Engineer: The target is a type II toxin-antitoxin system VapC family toxin from Nitrososphaerales: MEMTSVADTRLLLTLQFPPDDVVKRNIQTFIQKEMADGIILPSIVLSEFLKIAGSRIGVQAVTRTINVLKERGMKVRSIDEVLALEAGKLLIQHTYVPFADALIASFVSTKAAEYVLSDDPHFKILGIKIRWI

The starting antibody Fv, numbered sequentially along each chain: VH: EVQLVQSGAEVKKPGESLKISCKGSGYTFTNYFIGWVRQMPGKGLEWMGFISPATSHTNYAPSFQGQVTISADKSISTAYLQWSSLKASDTAMYYCARERFSYESTYLDSWGQGTLVTVSS VL: DIQMTQSPSSLSASVGDRVTITCRASQSISSYLAWYQQKPGKAPKLLIYAASSLQSGVPSRFSGSGSGTDFTLTISSLQPEDFATYYCQQSISLPLTFGQGTKVEIK

Predicted complex (target, then binder):
Amino acid sequence: MEMTSVADTRLLLTLQFPPDDVVKRNIQTFIQKEMADGIILPSIVLSEFLKIAGSRIGVQAVTRTINVLKERGMKVRSIDEVLALEAGKLLIQHTYVPFADALIASFVSTKAAEYVLSDDPHFKILGIKIRWI
Amino acid sequence: EVQLVQSGAEVKKPGESLKISCKGSGYTFTNYFIGWVRQMPGKGLEWMGFISPATSHTNYAPSFQGQVTISADKSISTAYLQWSSLKASDTAMYYCARERFSYESTYLDSWGQGTLVTVSS
Amino acid sequence: DIQMTQSPSSLSASVGDRVTITCRASQSISSYLAWYQQKPGKAPKLLIYAASSLQSGVPSRFSGSGSGTDFTLTISSLQPEDFATYYCQQSISLPLTFGQGTKVEIK
Repeated sequence: MEMTSVADTRLLLTLQFPPDDVVKRNIQTFIQKEMADGIILPSIVLSEFLKIAGSRIGVQAVTRTINVLKERGMKVRSIDEVLALEAGKLLIQHTYVPFADALIASFVSTKAAEYVLSDDPHFKILGIKIRWI
Repeated sequence: EVQLVQSGAEVKKPGESLKISCKGSGYTFTNYFIGWVRQMPGKGLEWMGFISPATSHTNYAPSFQGQVTISADKSISTAYLQWSSLKASDTAMYYCARERFSYESTYLDSWGQGTLVTVSS
Repeated sequence: DIQMTQSPSSLSASVGDRVTITCRASQSISSYLAWYQQKPGKAPKLLIYAASSLQSGVPSRFSGSGSGTDFTLTISSLQPEDFATYYCQQSISLPLTFGQGTKVEIK
């Protein structure tokens, strides 16, 4: 079984808008390393990334970035009924966790991925393994 | 080493056009946004909007939308603020600043020296 | 638009005094707040970002605290060079907005 990971929106935002050159280099190296085992790019992450980054650099620039990430090997996955129901289940006991985080987490809880690429503590609250730079 | 150098003070009459400049150096110009901030005489700071020099995408504060044009020429690391028809109420100090955006915060970490624009008949 | 309200509008203090300036947001801005110093005739200078993080090169007598709607800038021991106007700025949403400023005068 491959050690496939799933991207949080924070991964894409950190790649596009790193706070400094150290983080910029570290995030690029991190993604390159994780890409070897495959990175799932959930469709909800595309929506969040477009909203946030598009307000800053424009929709066309964000679309180009997404296409580059797909060409480099990130695999877009839809949120199907199984993932949606699992996200709802995760939130029953964790009402303050955002739906987007639960949808991303559902890839790990359904075994489609081994961990989330994020430093967001919401995933730990849901009992989901994370990796970060 | 990071510097933003603005064009010199301007004295204009109502109805005239104006384009002022902000040249960045000591950093990769296209890696950051350029924001413009107005300070009317004796008043506080007002964010006017920004440009992404890499993509030419702009965003304006609502009160400045349609009142000014923000642009950039990344080949010479320069951003611009432009009026097509100045009003006396445009009399102010105008600053450009390097705007860093991350999901953690947005802040203006390096500022130009300012360009004083005086509009009077 | 998120309104930022500073208190006080001005104050006078002696060298060595502890000075506290407050900034209140009209709605929660989490920790997305910056503080700037502007000396007469000069451009603003970033002091604090992310509510409490000190910008490089800024003296340690400056500190920031708060989250949500209420934020504080503290100067632990006022120095003569701290005569200036101080502005807070929220960065959670566009447009970016500043407080109206607090003028600090040295007695």

Analyst: All structures and binding effects here come from computed predictions, not laboratory measurements.

Engineer: Would I regret ordering VH Ser52 to Trp, Thr55 to Val and Thr106 to Lys together?

Analyst: Probably; predicted binding gets worse. In the parent sequence, Ser52 and Thr55 rest against target Ile57, Thr55 hydrogen-bonds to its backbone, and Thr106 hydrogen-bonds to target Arg56. The variant has no reliable pose. Added bulk, a lost hydroxyl or a positive charge near Arg56 could each contribute.

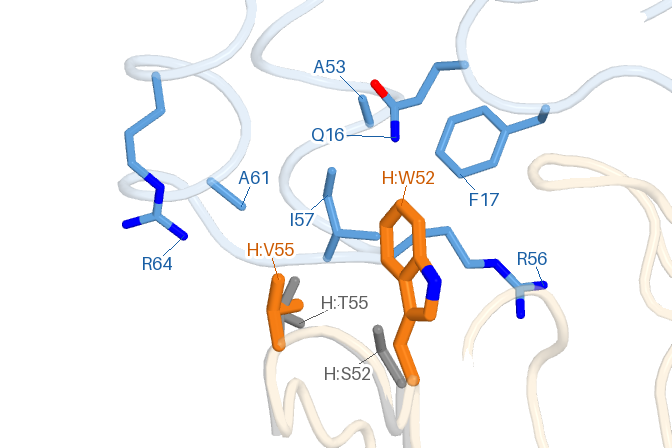
VH Ser52 to Trp and Thr55 to Val overlaid on the parent pose near target Arg56 and Ile57, with old side chains gray, new ones orange and target residues blue. The close-ups each come from a single predicted structure, whose polar contacts are dashed; the text counts only contacts that most of the models share.

Engineer: What's the binding verdict on VH Ser52 to Pro?

Analyst: Unfavorable: weaker predicted binding, with no dependable pose. Proline may distort CDR-H2 where serine fits against target Ile57. The starting sequence remains the parent.

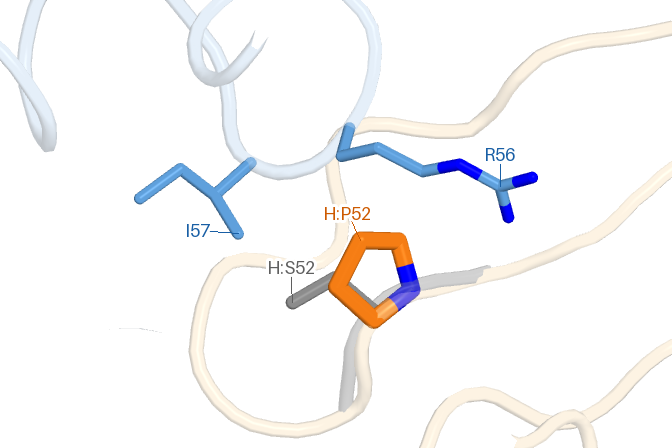
VH Ser52 to Pro overlaid on the parent pose beside target Arg56 and Ile57.

Engineer: VL Leu94 to Glu: good idea or bad?

Analyst: Good idea; predicted affinity rises sharply. This CDR-L3 leucine only grazes target Arg56, whereas glutamate forms a salt bridge with it, the likely source of the gain. VH Thr106 loses its hydrogen bond to Arg56, and VH Tyr103 gains contact with target Leu13. This becomes the parent sequence.

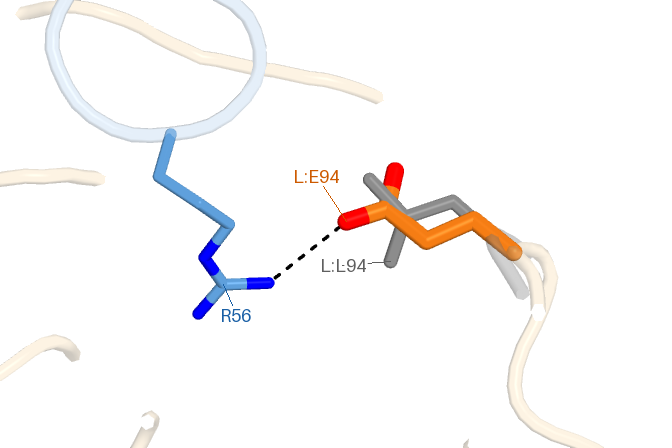
VL Leu94 to Glu beside target Arg56.

Engineer: Is VH His57 to Asn a replacement I'd regret?

Analyst: Not really; predicted binding is about unchanged. Both residues hydrogen-bond to the backbone of target Ser55 and lie against Arg56, Ile57 and Gly58. Asparagine adds a bond to the Arg56 backbone without evident benefit, so the parent keeps histidine.

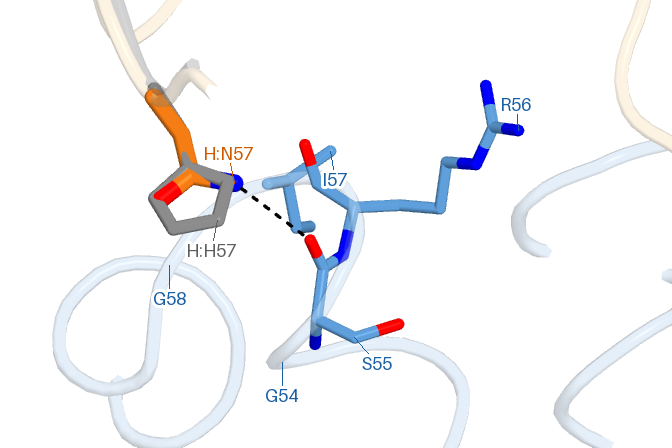
VH His57 to Asn along target Gly54 to Gly58.

Engineer: What's the verdict on VH Phe101 to Ile with VL Glu94 to Asp?

Analyst: Unfavorable: much weaker predicted binding, and no trustworthy pose. Phe101 in CDR-H3 sits against target Phe17 and Arg56, and isoleucine lacks its flat ring. Aspartate keeps the charge but may be too short for the Arg56 salt bridge. Either could be responsible.

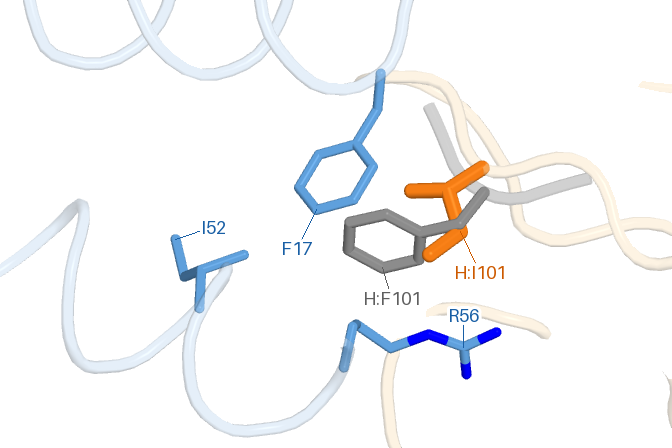
VH Phe101 to Ile overlaid on the parent pose near target Phe17, Ile52 and Arg56.

Engineer: VH Phe50 to Thr with VL Glu94 to Asp: good or bad?

Analyst: Bad; predicted binding drops steeply, and the pose is uncertain. Both original residues engage target Arg56, one by packing and one by charge. Aspartate is again paired with the loss of a ring, so its own effect stays unknown.

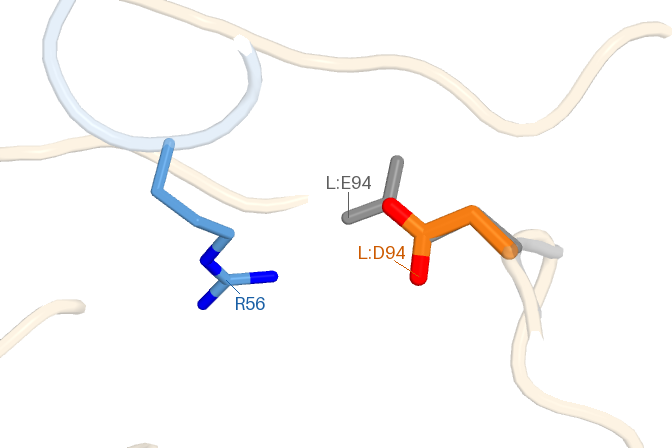
VL Glu94 to Asp overlaid on the parent pose beside target Arg56.

Engineer: Would I regret VH Asn31 to Asp with Ser102 to Thr?

Analyst: No, predicted binding improves, and both enter the parent sequence. Ser102 only brushes target Phe17 and Pro19, while threonine, with its extra methyl, settles against Pro19. Asn31 skims target Lys24, and aspartate makes no lasting contact. The packing may help, but this step cannot separate the two.

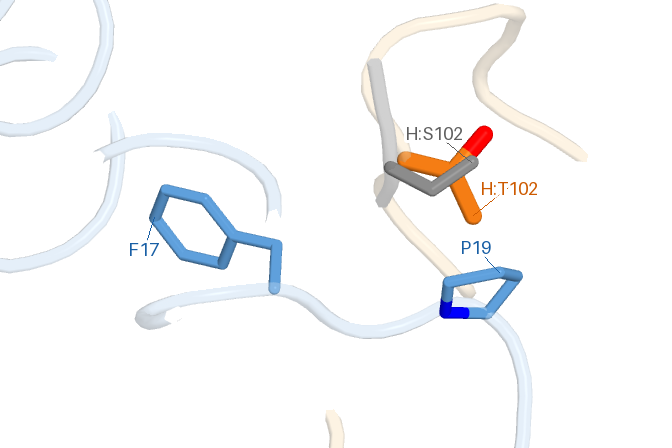
VH Ser102 to Thr near target Phe17 and Pro19.

Engineer: What's the verdict on VH Phe33 to Leu with Arg100 to Asn?

Analyst: Unfavorable: binding is predicted to weaken. Phe33 in CDR-H1 touches target Phe17, Arg56 and Ile57, but leucine reaches only Arg56. Asn100 keeps arginine's hydrogen bond to the target Pro19 backbone and adds packing there. VH Tyr32 and Thr106 gain hydrogen bonds, but VH Glu99 loses its salt bridge to Arg56, and VH Asp31 nears the like-charged target Asp21. Those drawbacks and the thinner packing may outweigh the gains.

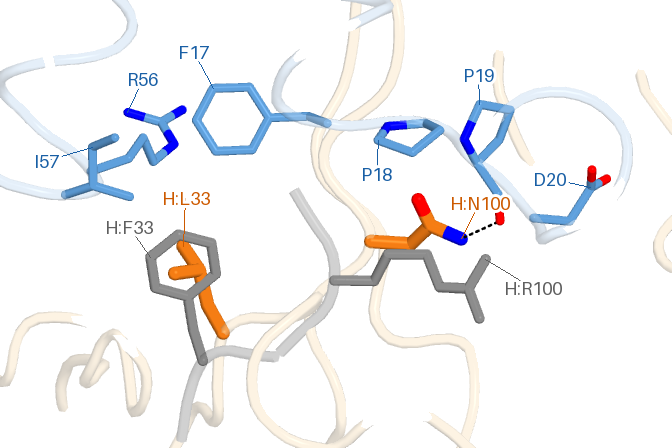
VH Phe33 to Leu and Arg100 to Asn near target Phe17, Pro19, Arg56 and Ile57.

Engineer: VH Arg100 to Asn alone: good or bad?

Analyst: Bad; predicted binding drops. Here asparagine loses the hydrogen bond to the target Pro19 backbone and hardly meets that residue, so its hold seems to depend on its surroundings.

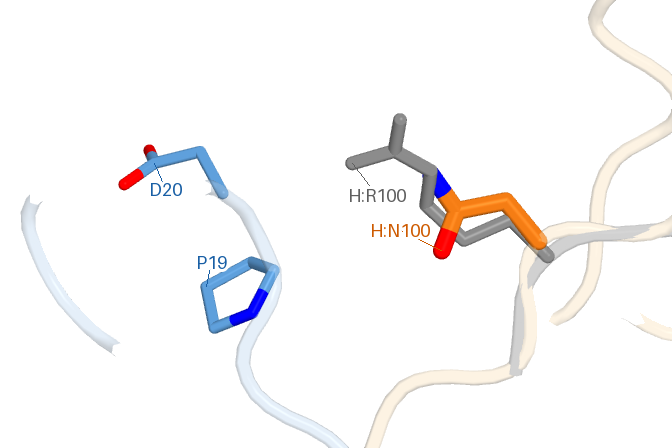
VH Arg100 to Asn near target Pro19 and Asp20.

Engineer: Would I regret ordering VH Phe50 to Asn?

Analyst: Probably; predicted binding gets far worse, with no convincing pose. This single replacement suggests that target Arg56 needs the broad CDR-H2 ring against it, which a small amide cannot imitate.

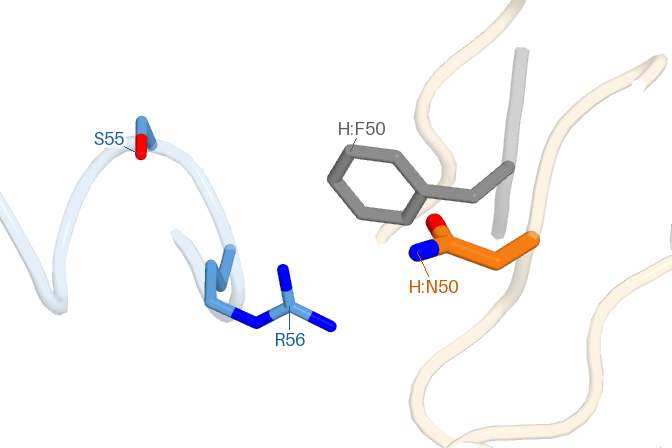
VH Phe50 to Asn overlaid on the parent pose near target Ser55 and Arg56.

Engineer: What's the verdict on VH His57 to Asn, Arg100 to Asn and Ser105 to Gly?

Analyst: Unfavorable: weaker predicted binding. Asn57 keeps histidine's contacts and again adds a bond to the target Arg56 backbone, while Asn100 retains the bond to target Pro19. Neither serine nor glycine at 105 holds the target. These contacts don't explain the decline.

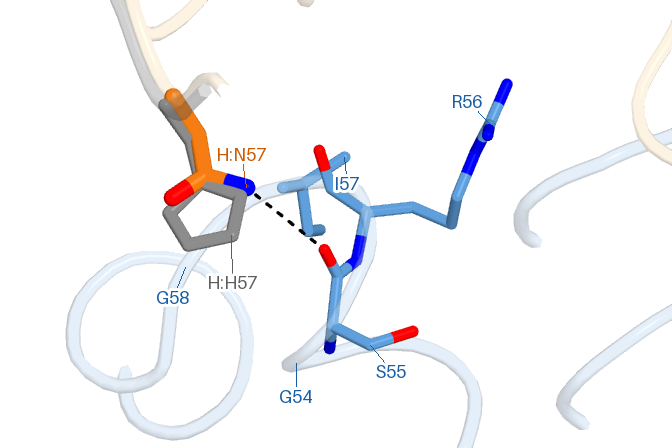
VH His57 to Asn beside target Ser55, Arg56, Ile57 and Gly58.

Engineer: VH Phe50 to Met with Phe101 to Leu: good or bad?

Analyst: Bad; predicted binding falls sharply, and no reliable pose emerges. Both rings flank target Arg56, and Phe101 also meets target Phe17 and Ile52. The replacements are still hydrophobic, so aromatic shape probably matters in at least one position.

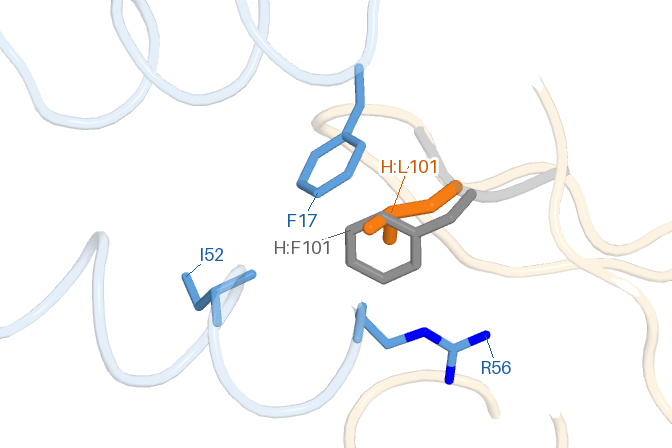
VH Phe101 to Leu overlaid on the parent pose near target Phe17, Ile52 and Arg56.

Engineer: Is VH Phe33 to Val something I'd regret?

Analyst: Probably; predicted binding is much worse, with an unresolved pose. Valine is likely too small to span target Phe17, Arg56 and Ile57, consistent with leucine's reduced reach.

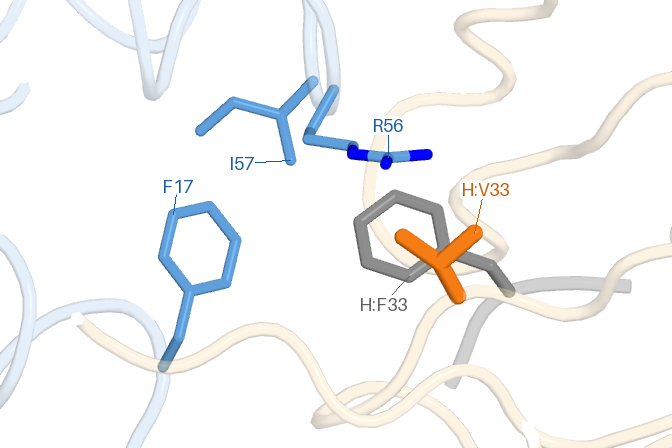
VH Phe33 to Val overlaid on the parent pose near target Phe17, Arg56 and Ile57.

Engineer: What's the verdict on VH Arg100 to Ala with Thr102 to Glu?

Analyst: Unfavorable: far weaker predicted binding, without a dependable pose. Both parent residues engage target Pro19. Alanine has no hydrogen-bonding side chain, and glutamate puts charge at a nonpolar contact near target Asp20. Either might hurt.

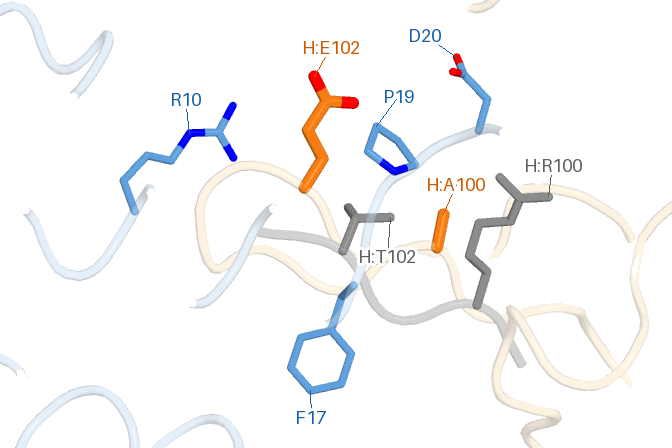
VH Arg100 to Ala and Thr102 to Glu overlaid on the parent pose near target Phe17, Pro19 and Asp20.

Engineer: VH Phe33 to Pro, His57 to Tyr and Glu104 to Asp: good or bad?

Analyst: Bad; predicted binding drops heavily, leaving no credible pose. Proline removes the ring against target Phe17, Arg56 and Ile57, and tyrosine may crowd histidine's site by target Ser55. Glu104 only grazes target Arg10. The valine result makes position 33 a suspect, though nothing is isolated here.

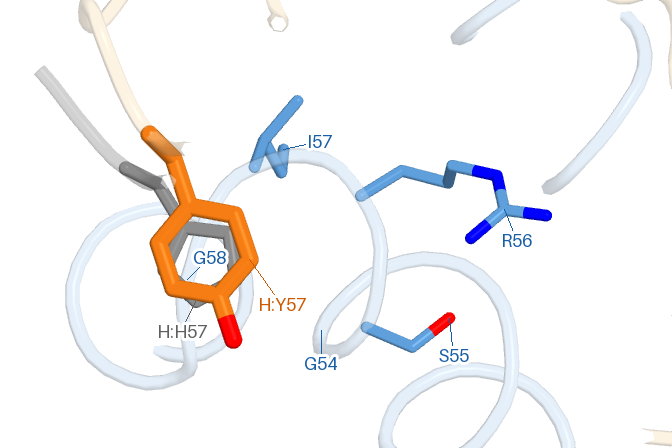
VH His57 to Tyr overlaid on the parent pose along target Gly54 to Gly58.

Engineer: Would I regret VH Arg100 to Asn, Glu104 to Arg and Ser105 to Gly?

Analyst: No, predicted binding improves greatly, and all three are kept. Asn100 preserves the backbone bond to target Pro19 and packs there as VH Thr102 lets go. VH Tyr32 gains a hydrogen bond to that backbone, and VH Tyr103 gains one to target Asp119, although VH Asp31 approaches target Asp21.

Position 104 gives up its slight touch on target Arg10, and neither Arg104 nor Gly105 makes steady contact, so they may act through CDR-H3's shape. Asn100 and Gly105 fared worse alongside Asn57, which hints that Arg104 matters, but it never appears alone.

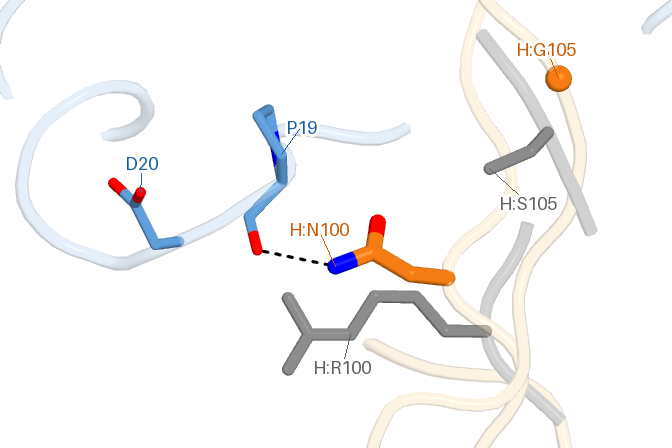
VH Arg100 to Asn and Ser105 to Gly, shown with target Pro19 and Asp20.

Engineer: Which design is best overall?

Analyst: This last one, with a confident pose and far stronger predicted binding than the start. It carries VL Glu94 and VH Asp31, Asn100, Thr102, Arg104 and Gly105: VH: EVQLVQSGAEVKKPGESLKISCKGSGYTFTDYFIGWVRQMPGKGLEWMGFISPATSHTNYAPSFQGQVTISADKSISTAYLQWSSLKASDTAMYYCARENFTYRGTYLDSWGQGTLVTVSS VL: DIQMTQSPSSLSASVGDRVTITCRASQSISSYLAWYQQKPGKAPKLLIYAASSLQSGVPSRFSGSGSGTDFTLTISSLQPEDFATYYCQQSISEPLTFGQGTKVEIK

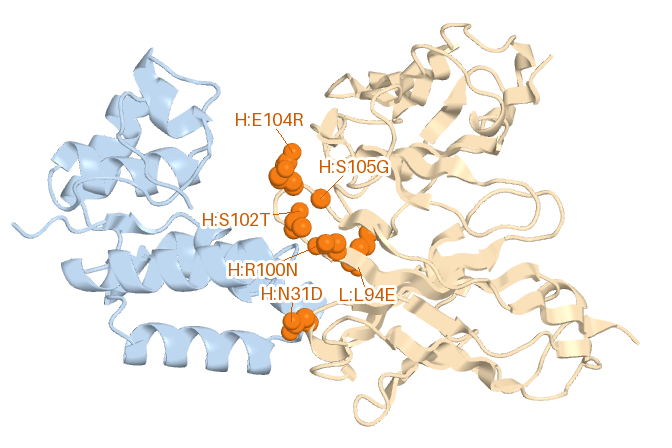
The final complex, with the target pale blue, the binder pale orange and side chains that differ from the start as orange spheres.

Engineer: What does this target want from a binder?

Analyst: The predictions favor surrounding target Arg56 with glutamates at VH 99 and VL 94 and phenylalanines at VH 33, 50 and 101, with the rings at 33 and 101 also covering target Phe17. They favor hydrogen bonds to the target backbone: VH Thr55 to Ile57, histidine or asparagine at VH 57 to Ser55, and VH Tyr32 and Asn100 to Pro19. At the edges, VH Tyr103 meets target Arg10, Asp119 and Trp132, and VH Asp31 pairs with target Lys24 despite nearby Asp21.

They argue against shrinking those rings, placing proline at VH 52, or introducing Asn100 alone, since it features in a gain only alongside Arg104 and Gly105.